Mutating an antibody Fv against a FeoA domain protein

The surface this antibody covers is made of two helices, several strands and the short loops that connect them, with hydrophobic side chains lying among charged ones. It belongs to the target, a FeoA domain protein from Pseudoramibacter. The binder is an Fv with two chains, VH and VL, and numbering runs sequentially along each chain rather than following an antibody scheme. All structures and effects on binding described here are a model's predictions, with no experiment behind them.

Target sequence: MWCFAAPSDAARCQIKRRSAHEKWKEEREEDMPLSLADLNTEYQIKFIRGKDEVIKHMNDLGFVLGATVKPIQKLGGNLIVQIKESRVAIDKSMADKIIV

Starting design: VH: QVQLQQSDAELVKPGASVKISCKASGYTLTSQLFHWAKQKPEQGLEWIGYINSVFGITKYNEKFKGKATLTADKSSSTAYMQLNSLTSEDSAVYFCKRLDLEHWGQGTTLTVSS VL: DIQMTQSPASLSVSVGETVTITCRASENIDDDLAWYQQKQGKSPQLLVYATDNLEDGVPSRFSGSGSGTQYSLKINSLQSEDFGSYYCQHSELMVLTFGGGTRLEIK

Modelled complex:
């Protein structure tokens, strides 16, 4: 925290705190691997990391840009996700490459 | 609690084909990705491939391309593995596994004997 | 393709001993390594996932460790029910690779 106790800094500290909080929120929401995402929360896929072959493979499994995914449960190092009306288990390496 | 039920042991002649099933039972999640593995007597596990029953996507270990054909019936939550042109080298226990169940099927013993 | 080299292939030990089984990957696998136990005539059972996470119900005498290309399963104070075979496994984009296995036999 870079707010100082001096009274003359109170208004400046408040402004910087609000601005930093807003930036922090925006930065925290930009990119996150699905492996770190909260359970039972809907996300949209922003992009998939990897070479074209990896991206095509994941697209074939239903993981496409803009698709809604919801992590349901972690199980034995795997992640169960909901895509459309289906629940699919994926390994950690896939979950790490899906950015939401 | 048994989550995956595999078909019974098979005794077949060389050159035949066999189809082994793996059915998920109990309260169901939607059809999932089924892995298959082979284990010869006193030997290790070999991954054969998987099928994603929702999208019908398969991937095979190169060693088993042409030998194994994976299919699935989404409506019955059942995966199938067909093994073709059987030889004694195909005699093994075959296991199925779903990632979302953290359990393997009980195994299906295949004996290929002339 | 990633290869998993497991050692030893077999081990003869007594109840109460401590054993270590190792698994070496041909390249960095980022801690994506699981250990399975298979008792004779049974299906494999998950012991450890993601290198060092014990599956629920697994006794604390089991522990996993490692990073990069080198991984180990340790069994402290071996019990009679621990004899059987052990396999390491890596999963990469849903492709499974097993180690060759370790047969743990009673001395």

At the start, CDR-H2 of VH lies against the target helix bearing H57, D60 and L61. CDR-H1 reaches the target's R87, while CDR-H3 covers its strand residues L75, N78, I80 and A89. The VL framework meets the target's loop at G76 and G77, and CDR-L1 and CDR-L3 cover the target from I90 through D91 into the next helix. Each variant is compared with the baseline, the best design up to that point.

The first mutation is VH E102H, and it ranks better than the starting design. In CDR-H3, the glutamate rests against the target's L75. The histidine instead sits against the target's G76 and hydrogen-bonds to its backbone, and VH S31 gains contact with target A89. Glycine leaves its backbone accessible, so a ring that can donate a hydrogen bond plausibly suits this spot better than an acid beside a leucine. This variant becomes the baseline.

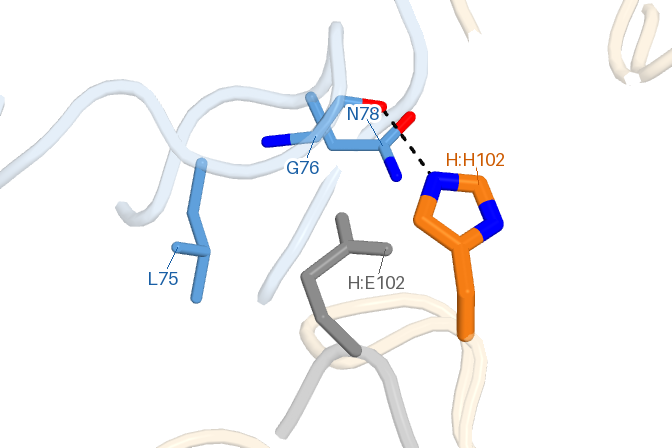
VH E102H near target L75, G76 and N78, with the old side chain in gray, the new one in orange and target residues in blue. Throughout, dashed lines are the polar contacts of just the one model drawn; the text follows the consensus of the predictions, so the two can differ.

With VL S91L, predicted affinity is far lower. This CDR-L3 serine hydrogen-bonds to the target's D91, whereas leucine can only lean on it. VH Y50 gains packing against target H57, but VH S31 loses target A89 and VL L93 loses its packing with target S93. The likely cost is leaving a carboxylate against a nonpolar group.

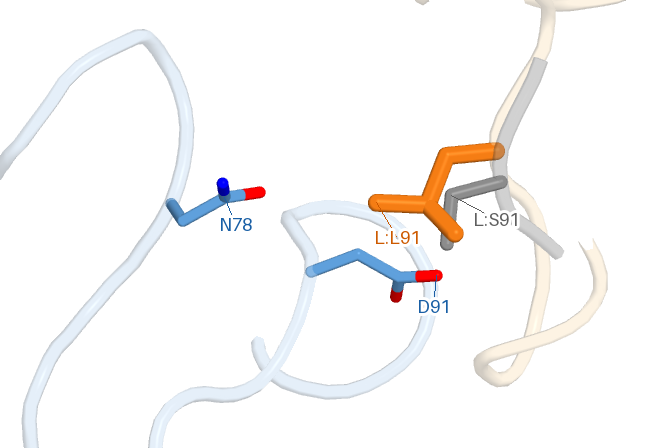
VL S91L beside target N78 and D91.

Next door in CDR-L3, VL E92Y ranks worse. The glutamate only grazes the target's D91 and S93. With tyrosine, the position makes a backbone hydrogen bond to that aspartate and presses against the serine. These contacts look like gains, so they do not explain the result.

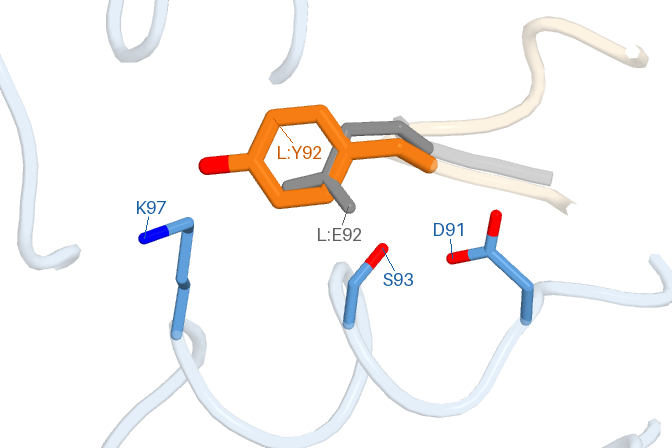
VL E92Y with target D91, S93 and K97.

VH Y50G is far less likely to bind, by the model. The CDR-H2 tyrosine hydrogen-bonds to the target's H57, and with glycine in its place the model cannot settle on how the chains dock. Both the ring and its hydroxyl are gone, so this variant cannot tell us which matters more.

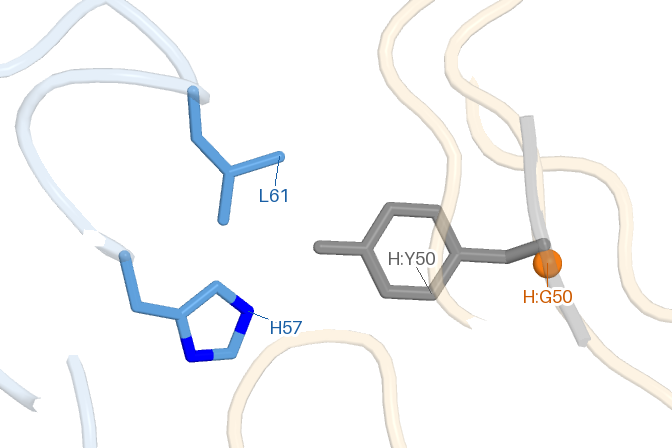
VH Y50G, laid onto the baseline's pose, with target H57 and L61.

Predicted affinity is lower for VH T30R, in CDR-H1. The threonine just brushes the target's R87, and the arginine does no more than brush target E85 and R87. Meanwhile VH S31 loses target A89 and VH H102 no longer nestles against target G76. The longer side chain seems to disturb other contacts without securing a salt bridge of its own.

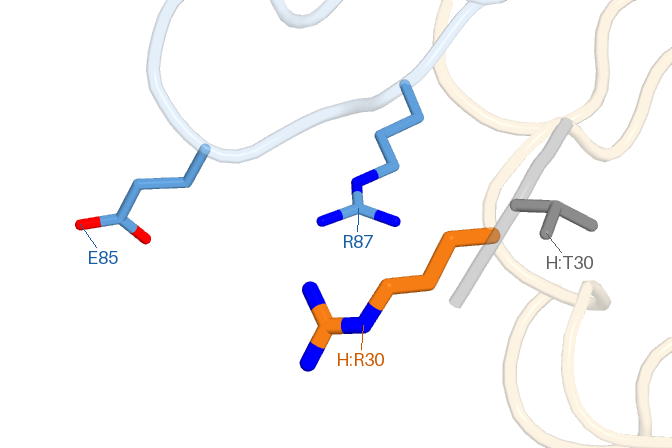
VH T30R near target E85 and R87.

VH L29E, in the same loop, ranks about level with the baseline. By now the leucine has only a glancing contact with the target's R87, and the glutamate holds no lasting contact at all. An acid near an arginine can look attractive, but no pairing forms, and the position appears to contribute little.

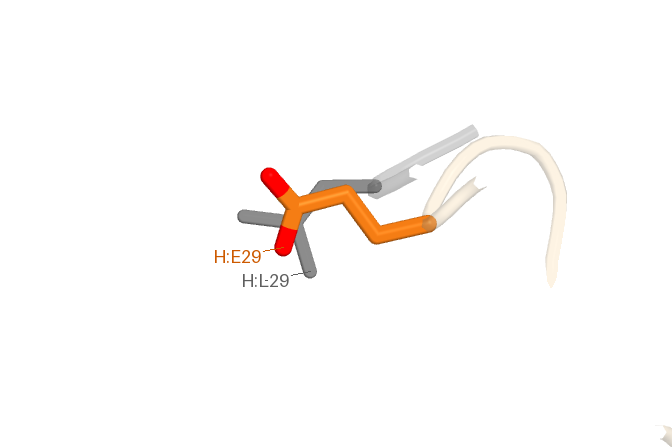
VH L29E, with no target residue close enough to be drawn.

VH Y50S ranks far worse. The tyrosine's hydrogen bond to the target's H57 gives way to a complex the model cannot place reliably. Serine keeps a hydroxyl but holds it much closer to the backbone, which suggests that a hydroxyl is little use here without the reach or bulk of the ring.

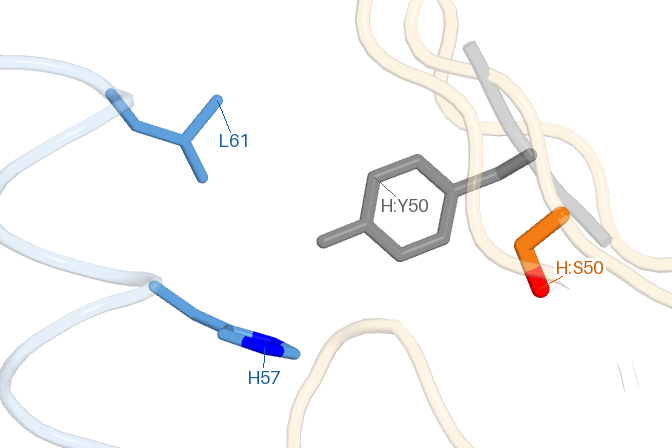
VH Y50S with target H57 and L61.

VH F55I leaves predicted affinity essentially unchanged. The CDR-H2 phenylalanine lies against the target's L61, while isoleucine only skims target D60 and L61. Looser contact carries no clear cost, so an aromatic ring does not seem necessary here. The baseline keeps its phenylalanine.

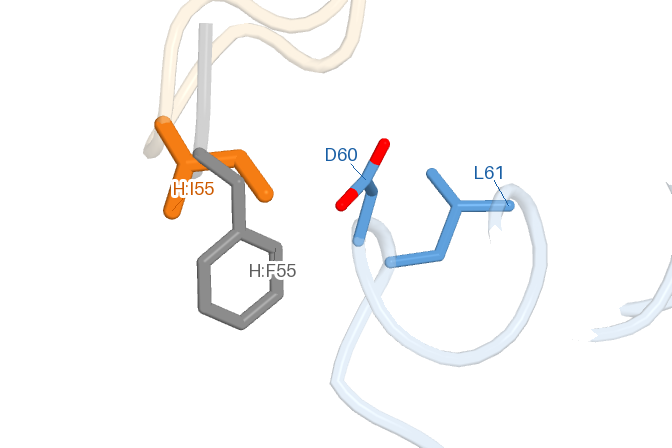
VH F55I near target D60 and L61, with the baseline laid onto the new pose.

By the model, VH K59R is about as likely to bind as the baseline. The lysine, also in CDR-H2, makes faint contact with the target's H57. Arginine settles against that histidine more fully, but VH S31 loses target A89. The swap preserves the charge, and the gain and loss may cancel. It is not carried forward.

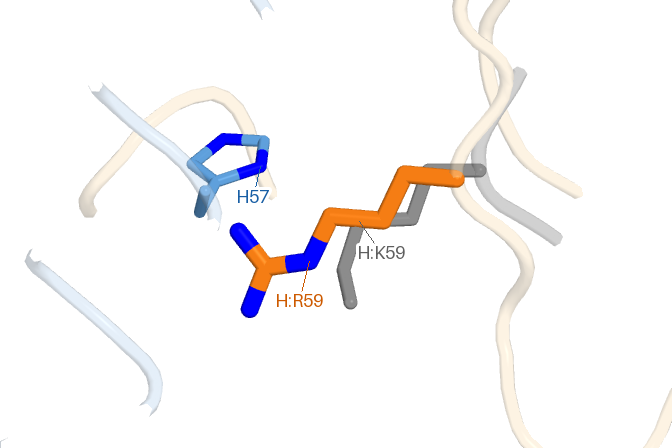
VH K59R beside target H57.

VH L101D brings a far lower predicted affinity. The CDR-H3 leucine lies against the target's L75, whereas aspartate finds no stable partner and the binder shifts on the target. VL L93 loses target V54, and VL D30 moves away from the like charge of target D96. Placing a carboxylate beside a hydrophobic patch is a plausible cause, though the lost leucine contact could also contribute.

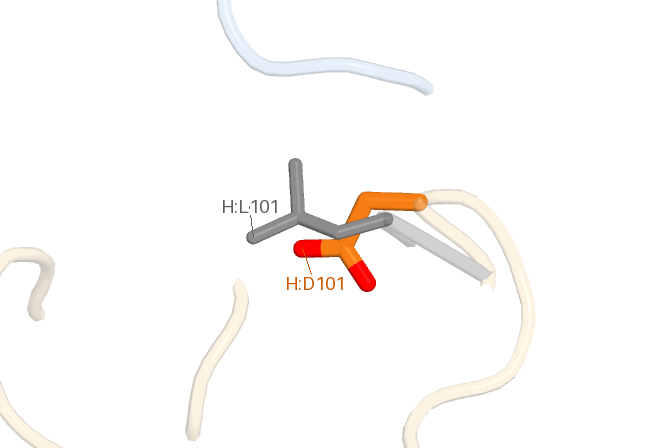
VH L101D, with the baseline laid onto the new pose and no target residue close enough to be drawn.

For VL S91D, the ranking is far worse. Where the serine hydrogen-bonds to the target's D91, the variant would set one carboxylate against another, and the model finds no dependable docking. Charge repulsion is the natural inference. Taken with the leucine variant, this points to a need for a small hydrogen-bond donor.

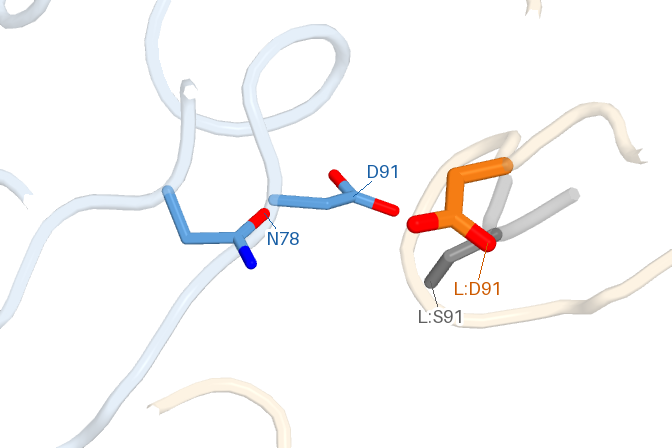
VL S91D with target N78 and D91.

VH I57Y is less likely to bind, according to the model. The CDR-H2 isoleucine sits against the target's D60 and L61. Tyrosine keeps those contacts and adds a hydrogen bond to the backbone of target D60, but over in CDR-H3, VH L99 loses target I90. The larger ring may gain its local bond at the expense of the fit elsewhere.

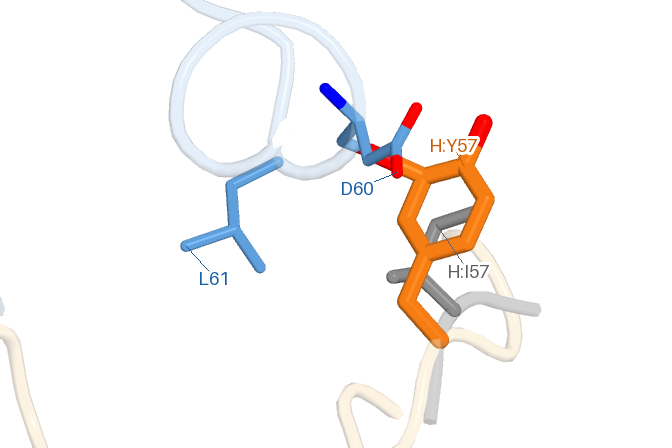
VH I57Y against target D60 and L61.

Predicted affinity is far lower with VL Y49E. This framework tyrosine lies against the target's G76, and with glutamate the docking becomes uncertain. A flat ring can cover the exposed backbone of a glycine loop, which a flexible, charged side chain probably does poorly. Framework residues can be as much a part of an interface as the CDRs.

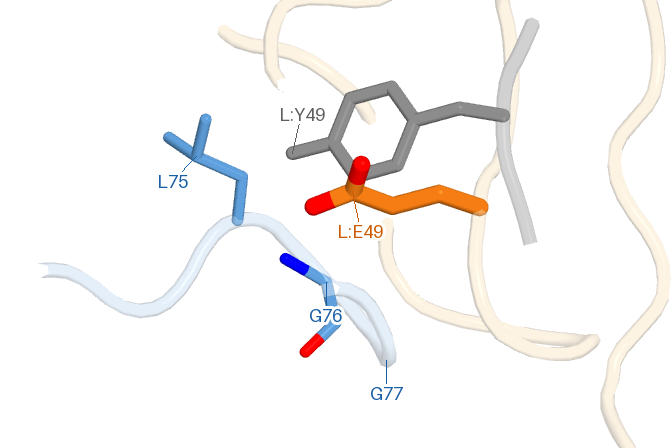
VL Y49E near target L75, G76 and G77.

VH Y50V ranks far below the baseline. Valine cannot make the tyrosine's hydrogen bond to the target's H57 and has no persistent target contact, and VH F55 loses target L61 as well. Glycine, serine and valine are all much shorter than tyrosine, so the position seems to need a side chain that reaches the histidine.

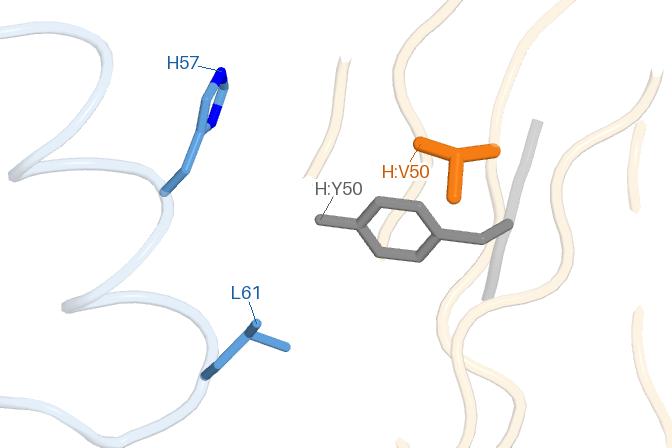
VH Y50V with target H57 and L61.

With VH L101G, predicted affinity holds about steady. Glycine retains only a trace of the leucine's contact with the target's L75, while VH L29 gains target I80 and VH S31 loses target A89. Since the side chain can go at little cost, the result with aspartate more likely reflects the added acid than the missing leucine. The baseline is unchanged.

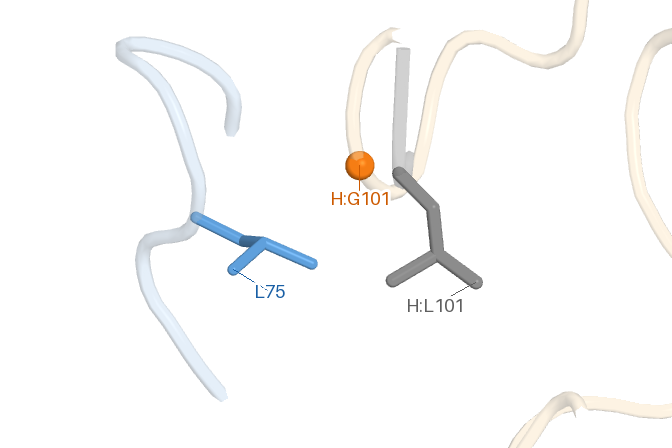
VH L101G beside target L75.

The model makes VH H102D far less likely to bind. The histidine's hydrogen bond and close fit to the target's G76 disappear, leaving an aspartate that merely grazes target L75. Both glutamate and aspartate rank below histidine here, consistent with a loop that favors a hydrogen-bond donor over a negative charge.

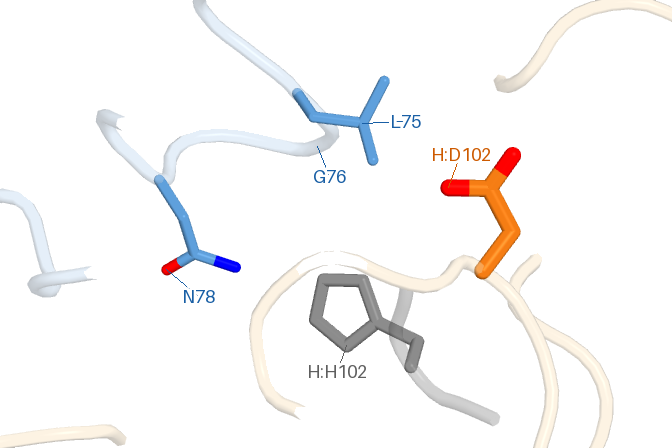
VH H102D near target L75, G76 and N78.

VL D32N, in CDR-L1, ranks worse. In the baseline this aspartate sits close to the like charge of the target's D91, and asparagine makes only light contact with target D91, K92 and S93. Removing a repulsion ought to help, so these contacts do not account for the outcome. The aspartate forms a salt bridge with target K92 in the starting design, and some attraction to that lysine may still count.

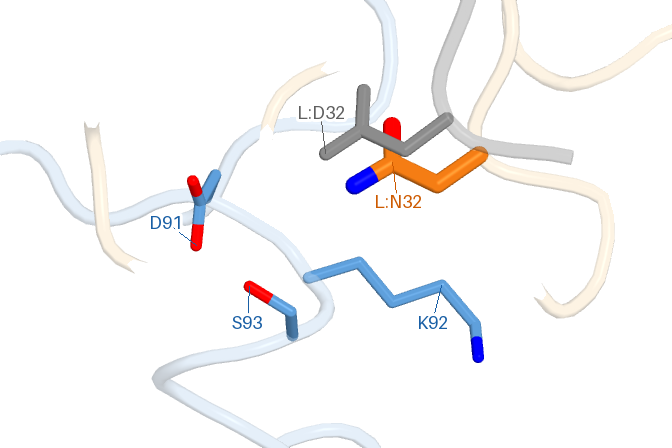
VL D32N with target D91, K92 and S93.

Predicted affinity is higher with VH L33N. This CDR-H1 leucine has no consistent contact with the target, while asparagine hydrogen-bonds to the backbone of target A89. VH Y50 also gains packing against target H57. A compact amide is well suited to the free backbone groups along a strand, and it probably turns an idle position into a useful one. This variant becomes the baseline.

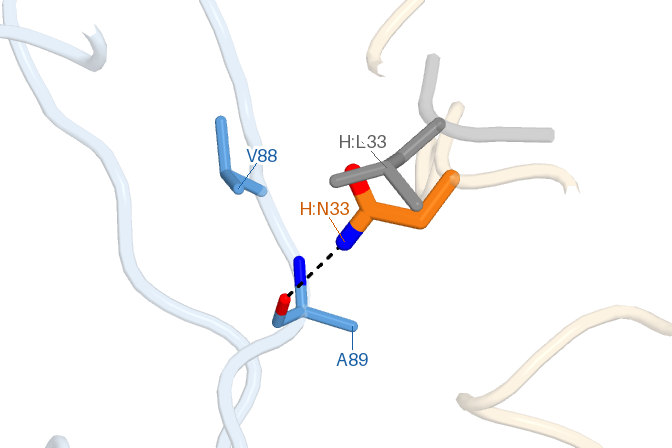
VH L33N beside target V88 and A89.

The best design overall carries VH L33N/E102H. It ranks far better than the starting design, and the model is confident of its interface.

Final design: VH: QVQLQQSDAELVKPGASVKISCKASGYTLTSQNFHWAKQKPEQGLEWIGYINSVFGITKYNEKFKGKATLTADKSSSTAYMQLNSLTSEDSAVYFCKRLDLHHWGQGTTLTVSS VL: DIQMTQSPASLSVSVGETVTITCRASENIDDDLAWYQQKQGKSPQLLVYATDNLEDGVPSRFSGSGSGTQYSLKINSLQSEDFGSYYCQHSELMVLTFGGGTRLEIK

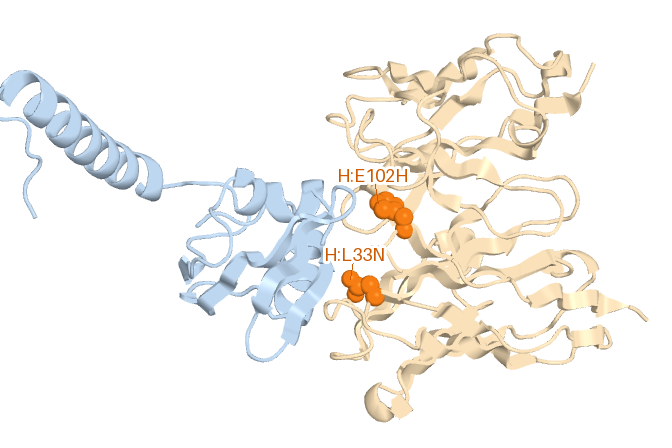
The whole final complex, with the target in pale blue, the binder in pale orange and the side chains that differ from the start as orange spheres.

Against this target, the predictions favor well-placed hydrogen bonds. The target's backbone is met by asparagine at VH 33, for A89, and by histidine at VH 102, for G76. Its side chains are met by a long-reaching tyrosine at VH 50, for H57, and a small serine at VL 91, for D91. A tyrosine at VL 49 covers the target's glycine loop.

Hydrophobic contacts fill in around these. VH F55 and I57 cover target L61, with isoleucine tolerated at VH 55 and preferred to tyrosine at VH 57. VH L99 lies across target N78, A89 and I90. VL L93 and M94 sit against the target's M94 and nearby residues while their backbones bond to its D91. These last three binder positions are never varied, so their role is inferred from the structure alone. VH 29, 59 and 101 each accept a substitution with little predicted change.

The predictions argue against acids at VH 101, VH 102 and VL 49, which face the target's L75 and G76, and against an acid or a leucine at VL 91. They also disfavor shortening VH Y50, placing arginine at VH 30 or tyrosine at VL 92, and neutralizing VL D32. A new hydrogen bond does not always raise predicted affinity, so each one is best judged together with what happens across the rest of the interface.